Mutations in a nanobody designed against a UspA domain-containing protein

The starting design was a 119-residue nanobody, modelled with its CDRs and part of its framework against a UspA domain-containing protein from Rhodobacterales. All structures and outcomes described here were computed, not measured.

Target: MFKHIMIPVDLRLPDPVPKALKLAIKFARTDGARLTLVNVYGEQASDAPGGKAAEEMVAVLAREIGAGLGNPVDGIAIYSVDIAAEVDSILAKTAEEIEADLVVVGSHAPRLLDYIFSSHGGYLVRHSKASVFVVR

Starting nanobody: QVQLQESGGGLVQAGGSLRLSCAASGSTSDFVFMGWYRQAPGKLRELVAAIFTGGPELYADSVKGRFTISRDNAKNTVYLQMNSLKAEDTAVYYCNALQFPDDDFGSYWGQGTQVTVSS

Modelled complex:
Amino acid sequence: MFKHIMIPVDLRLPDPVPKALKLAIKFARTDGARLTLVNVYGEQASDAPGGKAAEEMVAVLAREIGAGLGNPVDGIAIYSVDIAAEVDSILAKTAEEIEADLVVVGSHAPRLLDYIFSSHGGYLVRHSKASVFVVR
Amino acid sequence: QVQLQESGGGLVQAGGSLRLSCAASGSTSDFVFMGWYRQAPGKLRELVAAIFTGGPELYADSVKGRFTISRDNAKNTVYLQMNSLKAEDTAVYYCNALQFPDDDFGSYWGQGTQVTVSS
């Protein structure tokens, strides 16, 4: 039984409601878990929205999902200088910081598993590691 | 079966205006989100504007102050008023709608309507 589920979201992507998001909502409903939506944003060539827009998007989505779900749903927007280079490490760090026990992601997260399961930096935190559900 | 139908696209001169409409049919539930995406040739589809049931609106930075989204819940229709059009607004515009009927998160797309802005 999961207690806290983390899921990356972005309505600005070509597929705003991927299968991963649908599954995260189903898991949260089934387990009565809290759900945290995470948007990693930056100054992309196709769009340069300020952090305010990303915060507003994820907050509004969290409120609407929370109203339909009946569980606590929160939204977090996190700035990245280079999303392609940093998104997996940011997600792994965020999952640890909010104490998520499940992270649900789409198939395009090849290094997230490395960051979540092989934390071999010079100083390690003794914590239960989150489960990762990869949706293809 | 939910279906979305866009209308109002066409050819317009730069600086001109268009109003897009998207009518939803086949639904017994309200949509929690209705929005417009666009796709130019060789580009990825991107969000343009969205409106949530509670009233909040989102806009891409590139269209803020020029485009206005609005919704008529009685007709299950969303509108996109596009003013001060620029050549870079040329794209196929797609309507998207989301709903949470009971336990499933439904996402539906229209067929698209072409908008062409001439210099």
């Amino acid at each position: 039984m999961f207690k806290h589920i983390m899921i990356p979201v972005d309505l600005r992507l070509p597929d705003p409601v991927p299968k991963a998001l649908k599954l995260a909502i189903k898991f949260a409903r089934t387990d009565g878990a809290r759900l945290t939506l995470v948007n990693v944003y930056g100054e992309q060539a196709s769009d340069a929205p300020g952090g305010k827009a990303a915060e507003e998007m994820v907050a509004v989505l969290a409120r609407e999902i929370g109203a339909g779900l009946g569980n606590p749903v929160d939204g977090i927007a996190i700035y990245s200088v280079d999303i392609a280079a940093e998104v997996d490490s940011i997600l792994a760090k965020t999952a640890e910081e909010i104490e998520a026990d499940l992270v649900v992601v789409g198939s395009h997260a090849p290094r997230l598993l490395d960051y979540i399961f092989s934390s071999h930096g010079g100083y390690l935190v003794r914590h239960s590691k989150a489960s990762v559900f990869v949706v293809r | 079966q939910v279906q979305l139908q866009e209308s109002g696209g066409g050819l317009v001169q730069a600086g001109g205006s268009l109003r897009l409409s998207c009518a939803a049919s086949g639904s017994t539930s309200d949509f929690v989100f209705m929005g417009w995406y666009r796709q130019a040739p060789g580009k990825l589809r991107e969000l343009v504007a969205a409106i949530f049931t509670g009233g909040p609106e989102l806009y891409a930075d590139s269209v803020k102050g020029r485009f206005t989204i609005s919704r008529d819940n009685a007709k299950n229709t969303v509108y996109l008023q596009m003013n001060s059009l620029k050549a870079e607004d040329t794209a196929v515009y797609y309507c998207n709608a989301l709903q949470f009927p009971d336990d499933d998160f439904g996402s539906y797309w229209g067929q698209g309507t072409q908008v062409t802005v001439s210099s």

Residues are numbered sequentially along each chain, not by an antibody scheme. Nanobody F33 (CDR1) and framework residues Y37, L44, R45, L47 and W109 lay against the target's L11–P16 loop. CDR2 met the helix bearing target M57, V60 and L61, while CDR3 covered target V17, I25 and I65. Each trial mutated the baseline, the best design so far. Below, mutated positions belong to the nanobody and their contact partners to the target.

1. L58Q and S107E changed a CDR2 leucine resting on M57 and a CDR3 serine against V17. In silico, affinity fell far below the baseline, and no reliable pose emerged. Both put strongly polar groups beside nonpolar partners, so either could have been responsible.

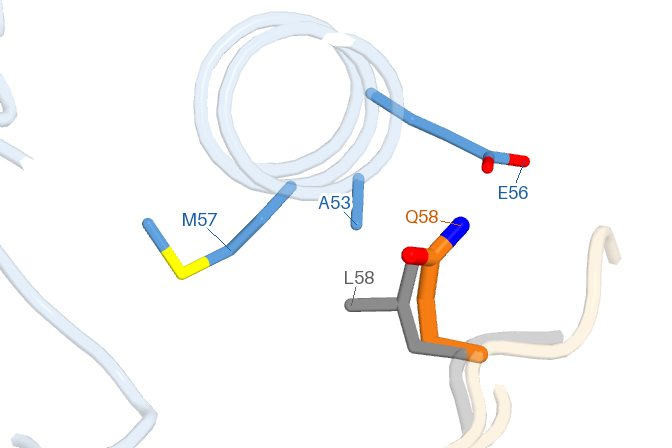
L58Q near target A53, E56 and M57, with the old side chain gray, the new one orange and target residues blue. Throughout, dashed lines are the polar contacts of just the one model drawn; a bond that most other predictions lack is treated as absent in the text.

2. F52Y added a hydroxyl to a CDR2 ring lying on V60 and L61, and D103E lengthened a CDR3 side chain grazing R29. Predicted affinity went down. Y52 hydrogen-bonded to the L11 backbone and touched M57 and V60, while E103 remained peripheral. The pose shifted and nanobody F33 and Y37 lost their contacts with L11, perhaps outweighing the new bond.

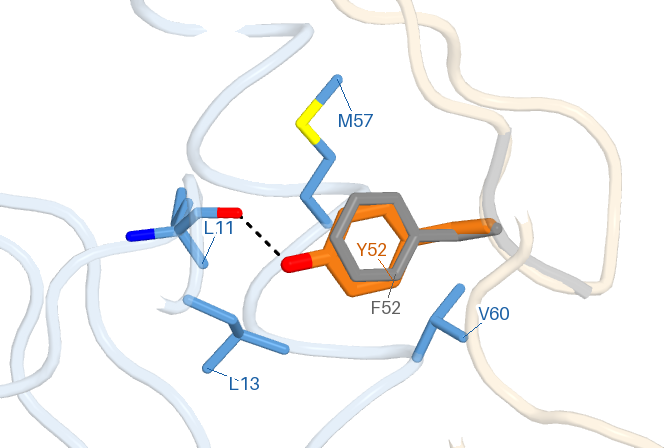
F52Y with target L11, L13, M57 and V60.

3. G54S replaced a CDR2 glycine that barely reached E64, and F105L a CDR3 ring on V17 and I25. The pair was predicted to boost affinity and entered the baseline. S54 hydrogen-bonded to E64, and L105 kept both hydrophobic partners. Either the added bond or a better-fitting leucine could explain the gain.

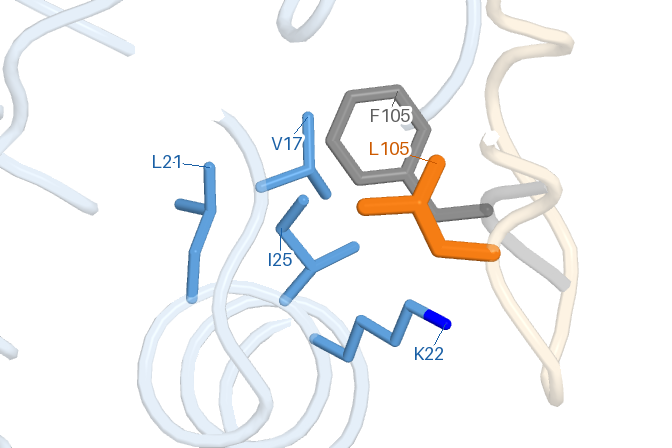
F105L with target V17, L21, K22 and I25.

4. D103G removed the aspartate side chain that brushed R29. In silico, affinity was on par with the baseline, and the mutation was not kept. G103 hydrogen-bonded to R29 through its backbone, suggesting that the side chain was dispensable.

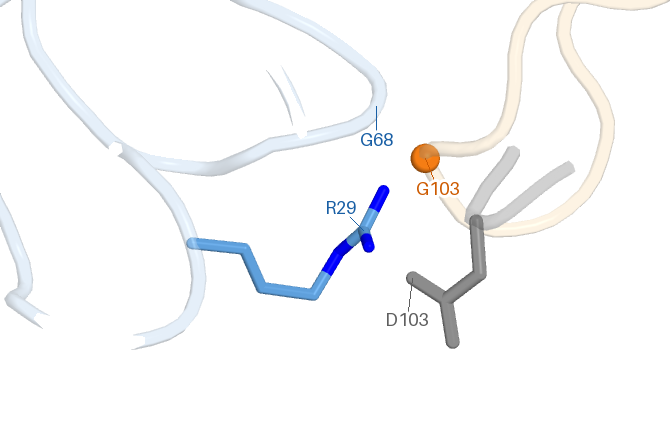
D103G near target R29 and G68.

5. L98P and L105W changed two CDR3 leucines, both on V17 and the latter also on I25. Predicted affinity dropped. P98 retained V17, and W105 additionally reached K22 and I65, with a backbone hydrogen bond to K22, but nanobody S107 lost V17. Despite the wider contact, tryptophan's bulk or proline's backbone constraint may have strained CDR3.

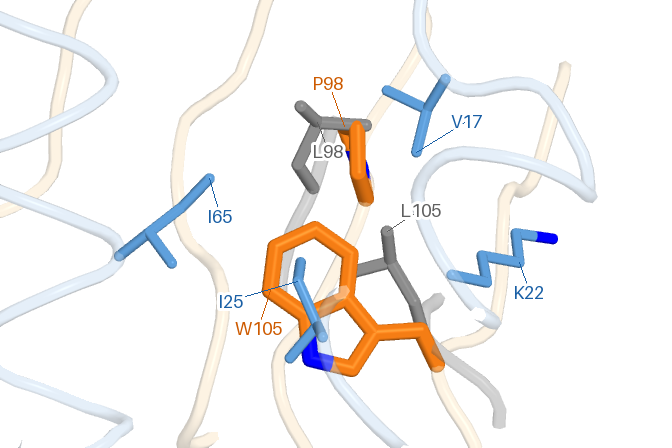
L105W and L98P with target V17, K22, I25 and I65.

6. L98E made the leucine on V17 acidic, and P101Q replaced a CDR3 proline at the fringe of R29. The mutations severely compromised predicted affinity, leaving no trustworthy pose. Burying a charge against valine was a plausible cause, though losing the proline may also have loosened the loop.

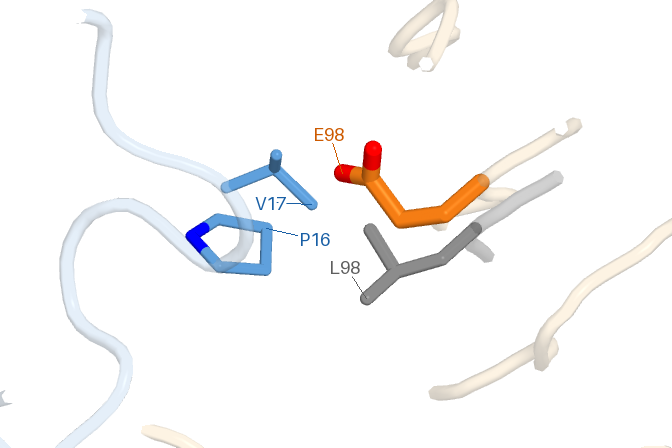
L98E beside target P16 and V17.

7. F52D replaced the ring, now on L11 and V60, and D103S shortened the aspartate skimming R29. In silico, affinity declined steeply, and the complex could not be placed with confidence. Since position 103 had tolerated glycine, the likelier cause was a carboxylate in the hydrophobic site at position 52.

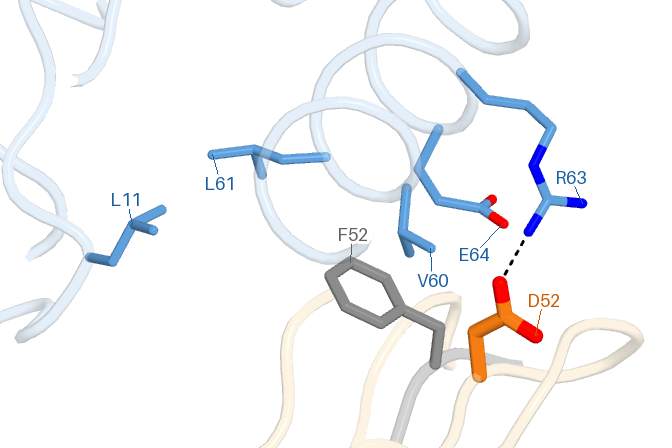
F52D with target L11, V60, L61 and E64.

8. F52L and L58S shrank the CDR2 residues covering L11, V60 and M57. Predicted affinity decreased. L52 kept only V60 and S58 still met M57, while nanobody Y37 and P56 lost their packing on P16 and V60, respectively. The smaller side chains probably covered the helix less well.

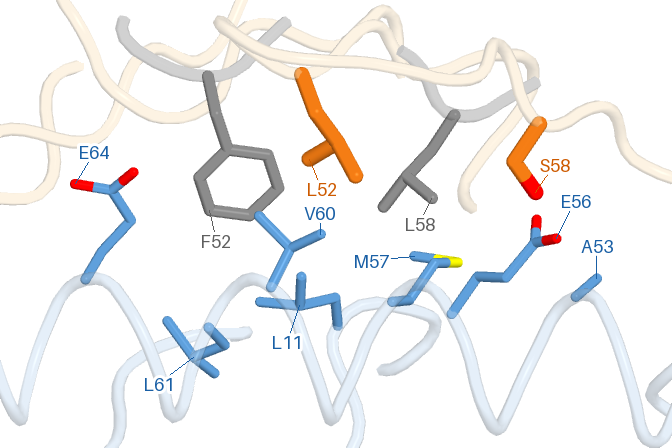
F52L and L58S with target L11, M57, V60 and L61.

9. F33V removed the CDR1 ring on L11, and L58G the side chain on M57. Together they were predicted to weaken binding greatly, and no dependable pose was found. Stripping nonpolar surface from two parts of the interface at once was the probable reason.

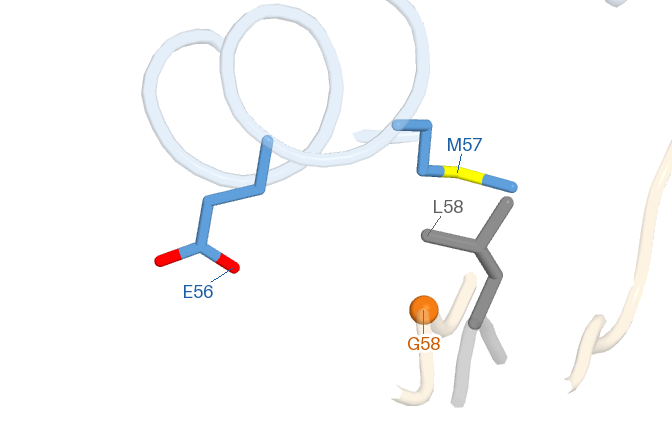
L58G near target E56 and M57.

10. V32W enlarged a CDR1 valine just reaching E64, and S107V replaced the serine against V17. In silico, affinity fell sharply, without a credible pose. Tryptophan may have been too large beside the helix, or branched valine may have crowded V17.

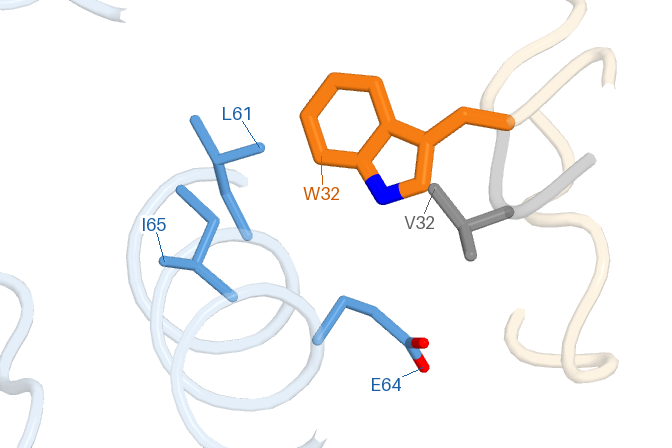
V32W with target L61, E64 and I65.

11. V32I extended the same valine near E64 by one carbon, and D103G again removed the aspartate near R29. Predicted affinity went up, and both mutations joined the baseline. I32 packed against E64, while G103 only grazed I25 and R29. Because D103G alone had been neutral, the gain probably came from isoleucine filling a small gap, possibly helped by the glycine.

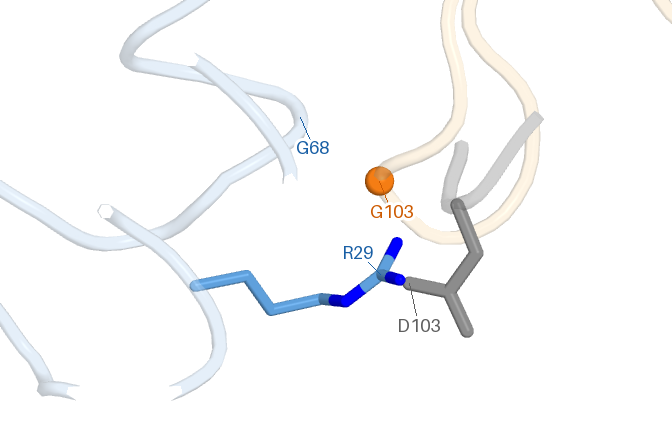
D103G beside target R29 and G68.

12. D102V replaced a CDR3 aspartate lightly touching R29, and S107N enlarged the serine on V17. The pair heavily compromised predicted affinity. V102 had no persistent partner, and N107 still met V17. These contacts did not explain so large a loss, though removing an acid near arginine may have contributed.

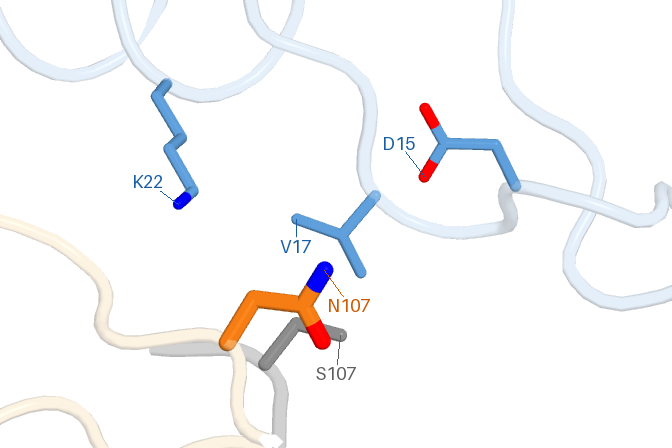
S107N with target D15, V17 and K22.

13. L58F alone made the leucine on M57 aromatic. In silico, affinity improved, and this variant became the baseline. F58 spanned E56 and M57, and nanobody L47 and F52 also gained M57, although F52 left L11 and S54 lost a hydrogen bond to R63. The broader ring apparently consolidated packing around the methionine.

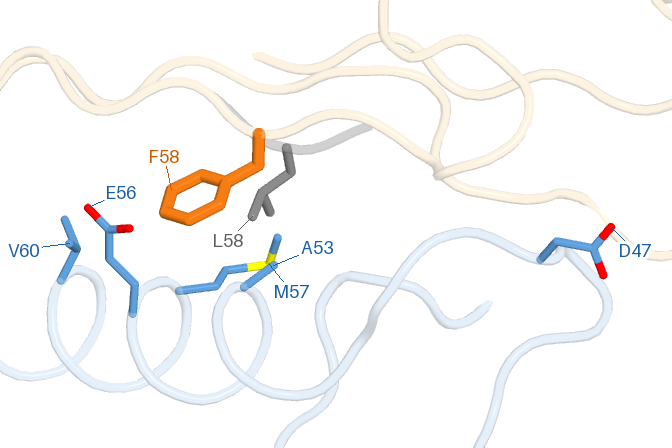
L58F with target A53, E56, M57 and V60.

14. F58L reverted the ring on E56 and M57, and S107N again replaced the serine on V17. Predicted affinity went down. N107 kept V17, but L58 touched only M57, which nanobody L47 and F52 no longer reached. Undoing the packing gained in trial 13 likely explained at least part of the decline.

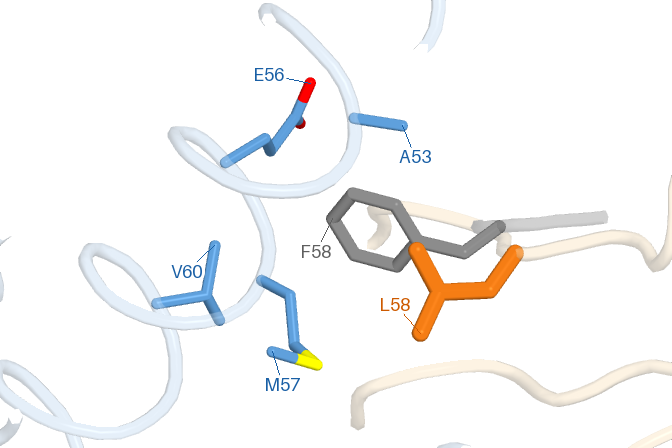
F58L with target A53, E56, M57 and V60.

15. F33S removed the ring on L11, and L98V shortened the leucine on V17. The mutations were predicted to compromise affinity. V98 touched P16 and V17, but S33 made no lasting contact, and nanobody Y37, L44 and L47 lost interactions with L11, P14 and R12, respectively. F33 may have helped seat the framework on this loop.

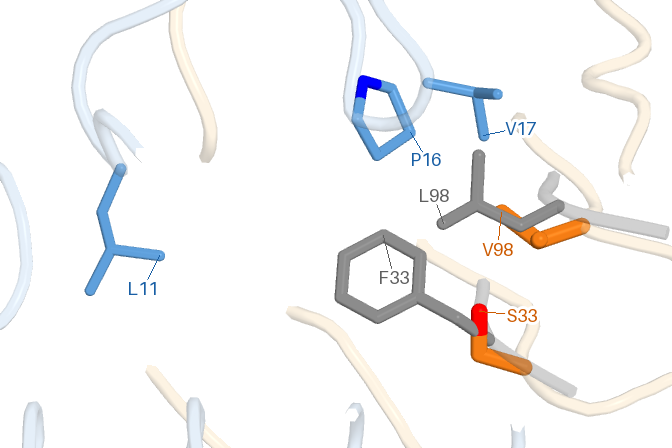
L98V and F33S with target L11, P16 and V17.

16. S54G removed the serine bonded to E64, and P56D replaced a CDR2 proline on V60. In silico, affinity matched the baseline, and neither mutation was kept. G54 scarcely reached E64, while D56 still contacted V60. The serine's hydrogen bond thus seemed inessential, unless the aspartate offset its loss.

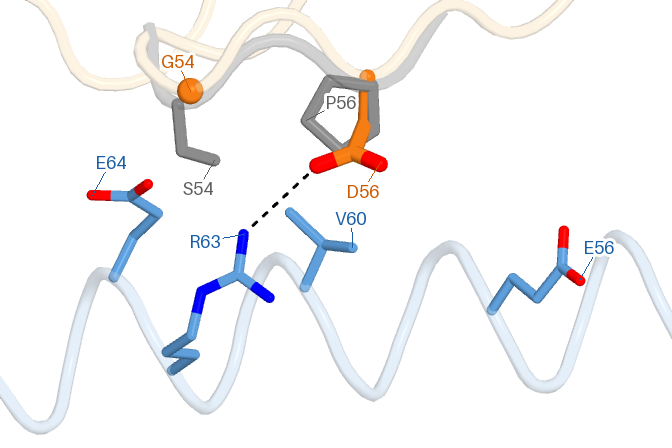
P56D and S54G with target E56, V60, R63 and E64.

17. I32N made the isoleucine on E64 polar, and G103E replaced the glycine whose backbone now bonded to R29. Predicted affinity plunged. N32 hydrogen-bonded to E64, E103 merely brushed K26, and nanobody F33 and Y37 lost their hold on L11 and P16. The new bond apparently could not compensate for this disruption, which either mutation might have caused.

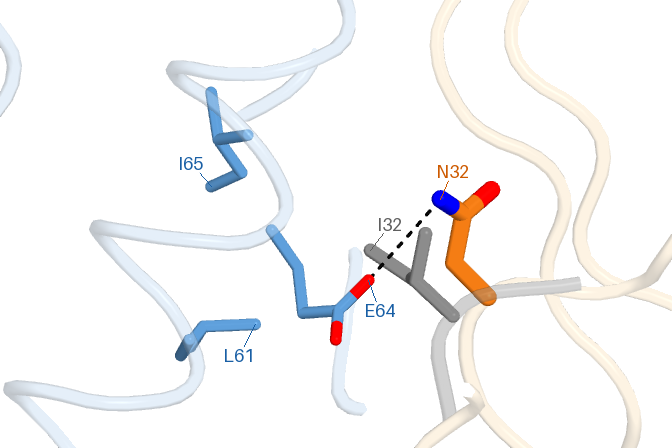
I32N with target L61, E64 and I65.

The best design came from trial 13 and carried V32I, G54S, L58F, D103G and F105L. Its interface was confidently modelled, and its predicted affinity far exceeded that of the starting design.

Final nanobody: QVQLQESGGGLVQAGGSLRLSCAASGSTSDFIFMGWYRQAPGKLRELVAAIFTSGPEFYADSVKGRFTISRDNAKNTVYLQMNSLKAEDTAVYYCNALQFPDGDLGSYWGQGTQVTVSS

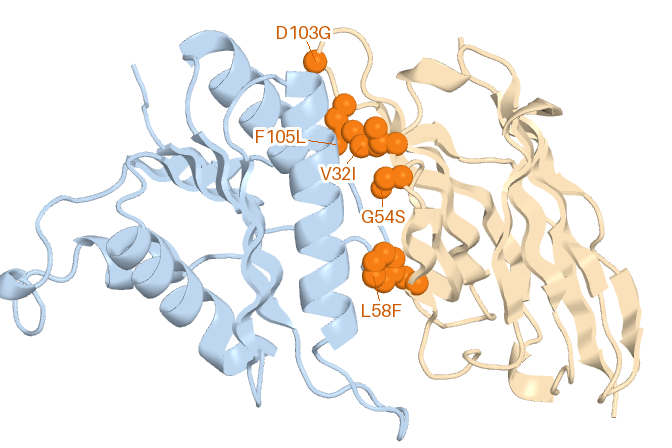
The final complex, with the target pale blue, the nanobody pale orange and side chains differing from the start as orange spheres.

Overall, the predictions favored hydrophobic coverage with closely fitted side chains. On the target's L11–P16 loop, they favored nanobody F33 for packing, with Y37 and R45 bonding to the backbone. Along the target's E56–E64 stretch, they favored phenylalanine at nanobody positions 52 and 58 and isoleucine at 32, while 54 and 56 appeared more permissive. In CDR3, L98, L105 and a small serine at 107 covered target V17, and F100 lay on target I25, I65, G68 and L69. At the edge, nanobody D104 formed salt bridges with target K26 and R29, and the D102 and G103 backbones bonded to R29.

The predictions disfavored shrinking the aromatic anchors, placing charge at nanobody positions 52, 98 or 107, and introducing tryptophan at 32 or 105. These cautions rested largely on paired mutations, so individual blame remained uncertain. Extra hydrogen bonds brought no net predicted benefit when packing on the target loop was lost.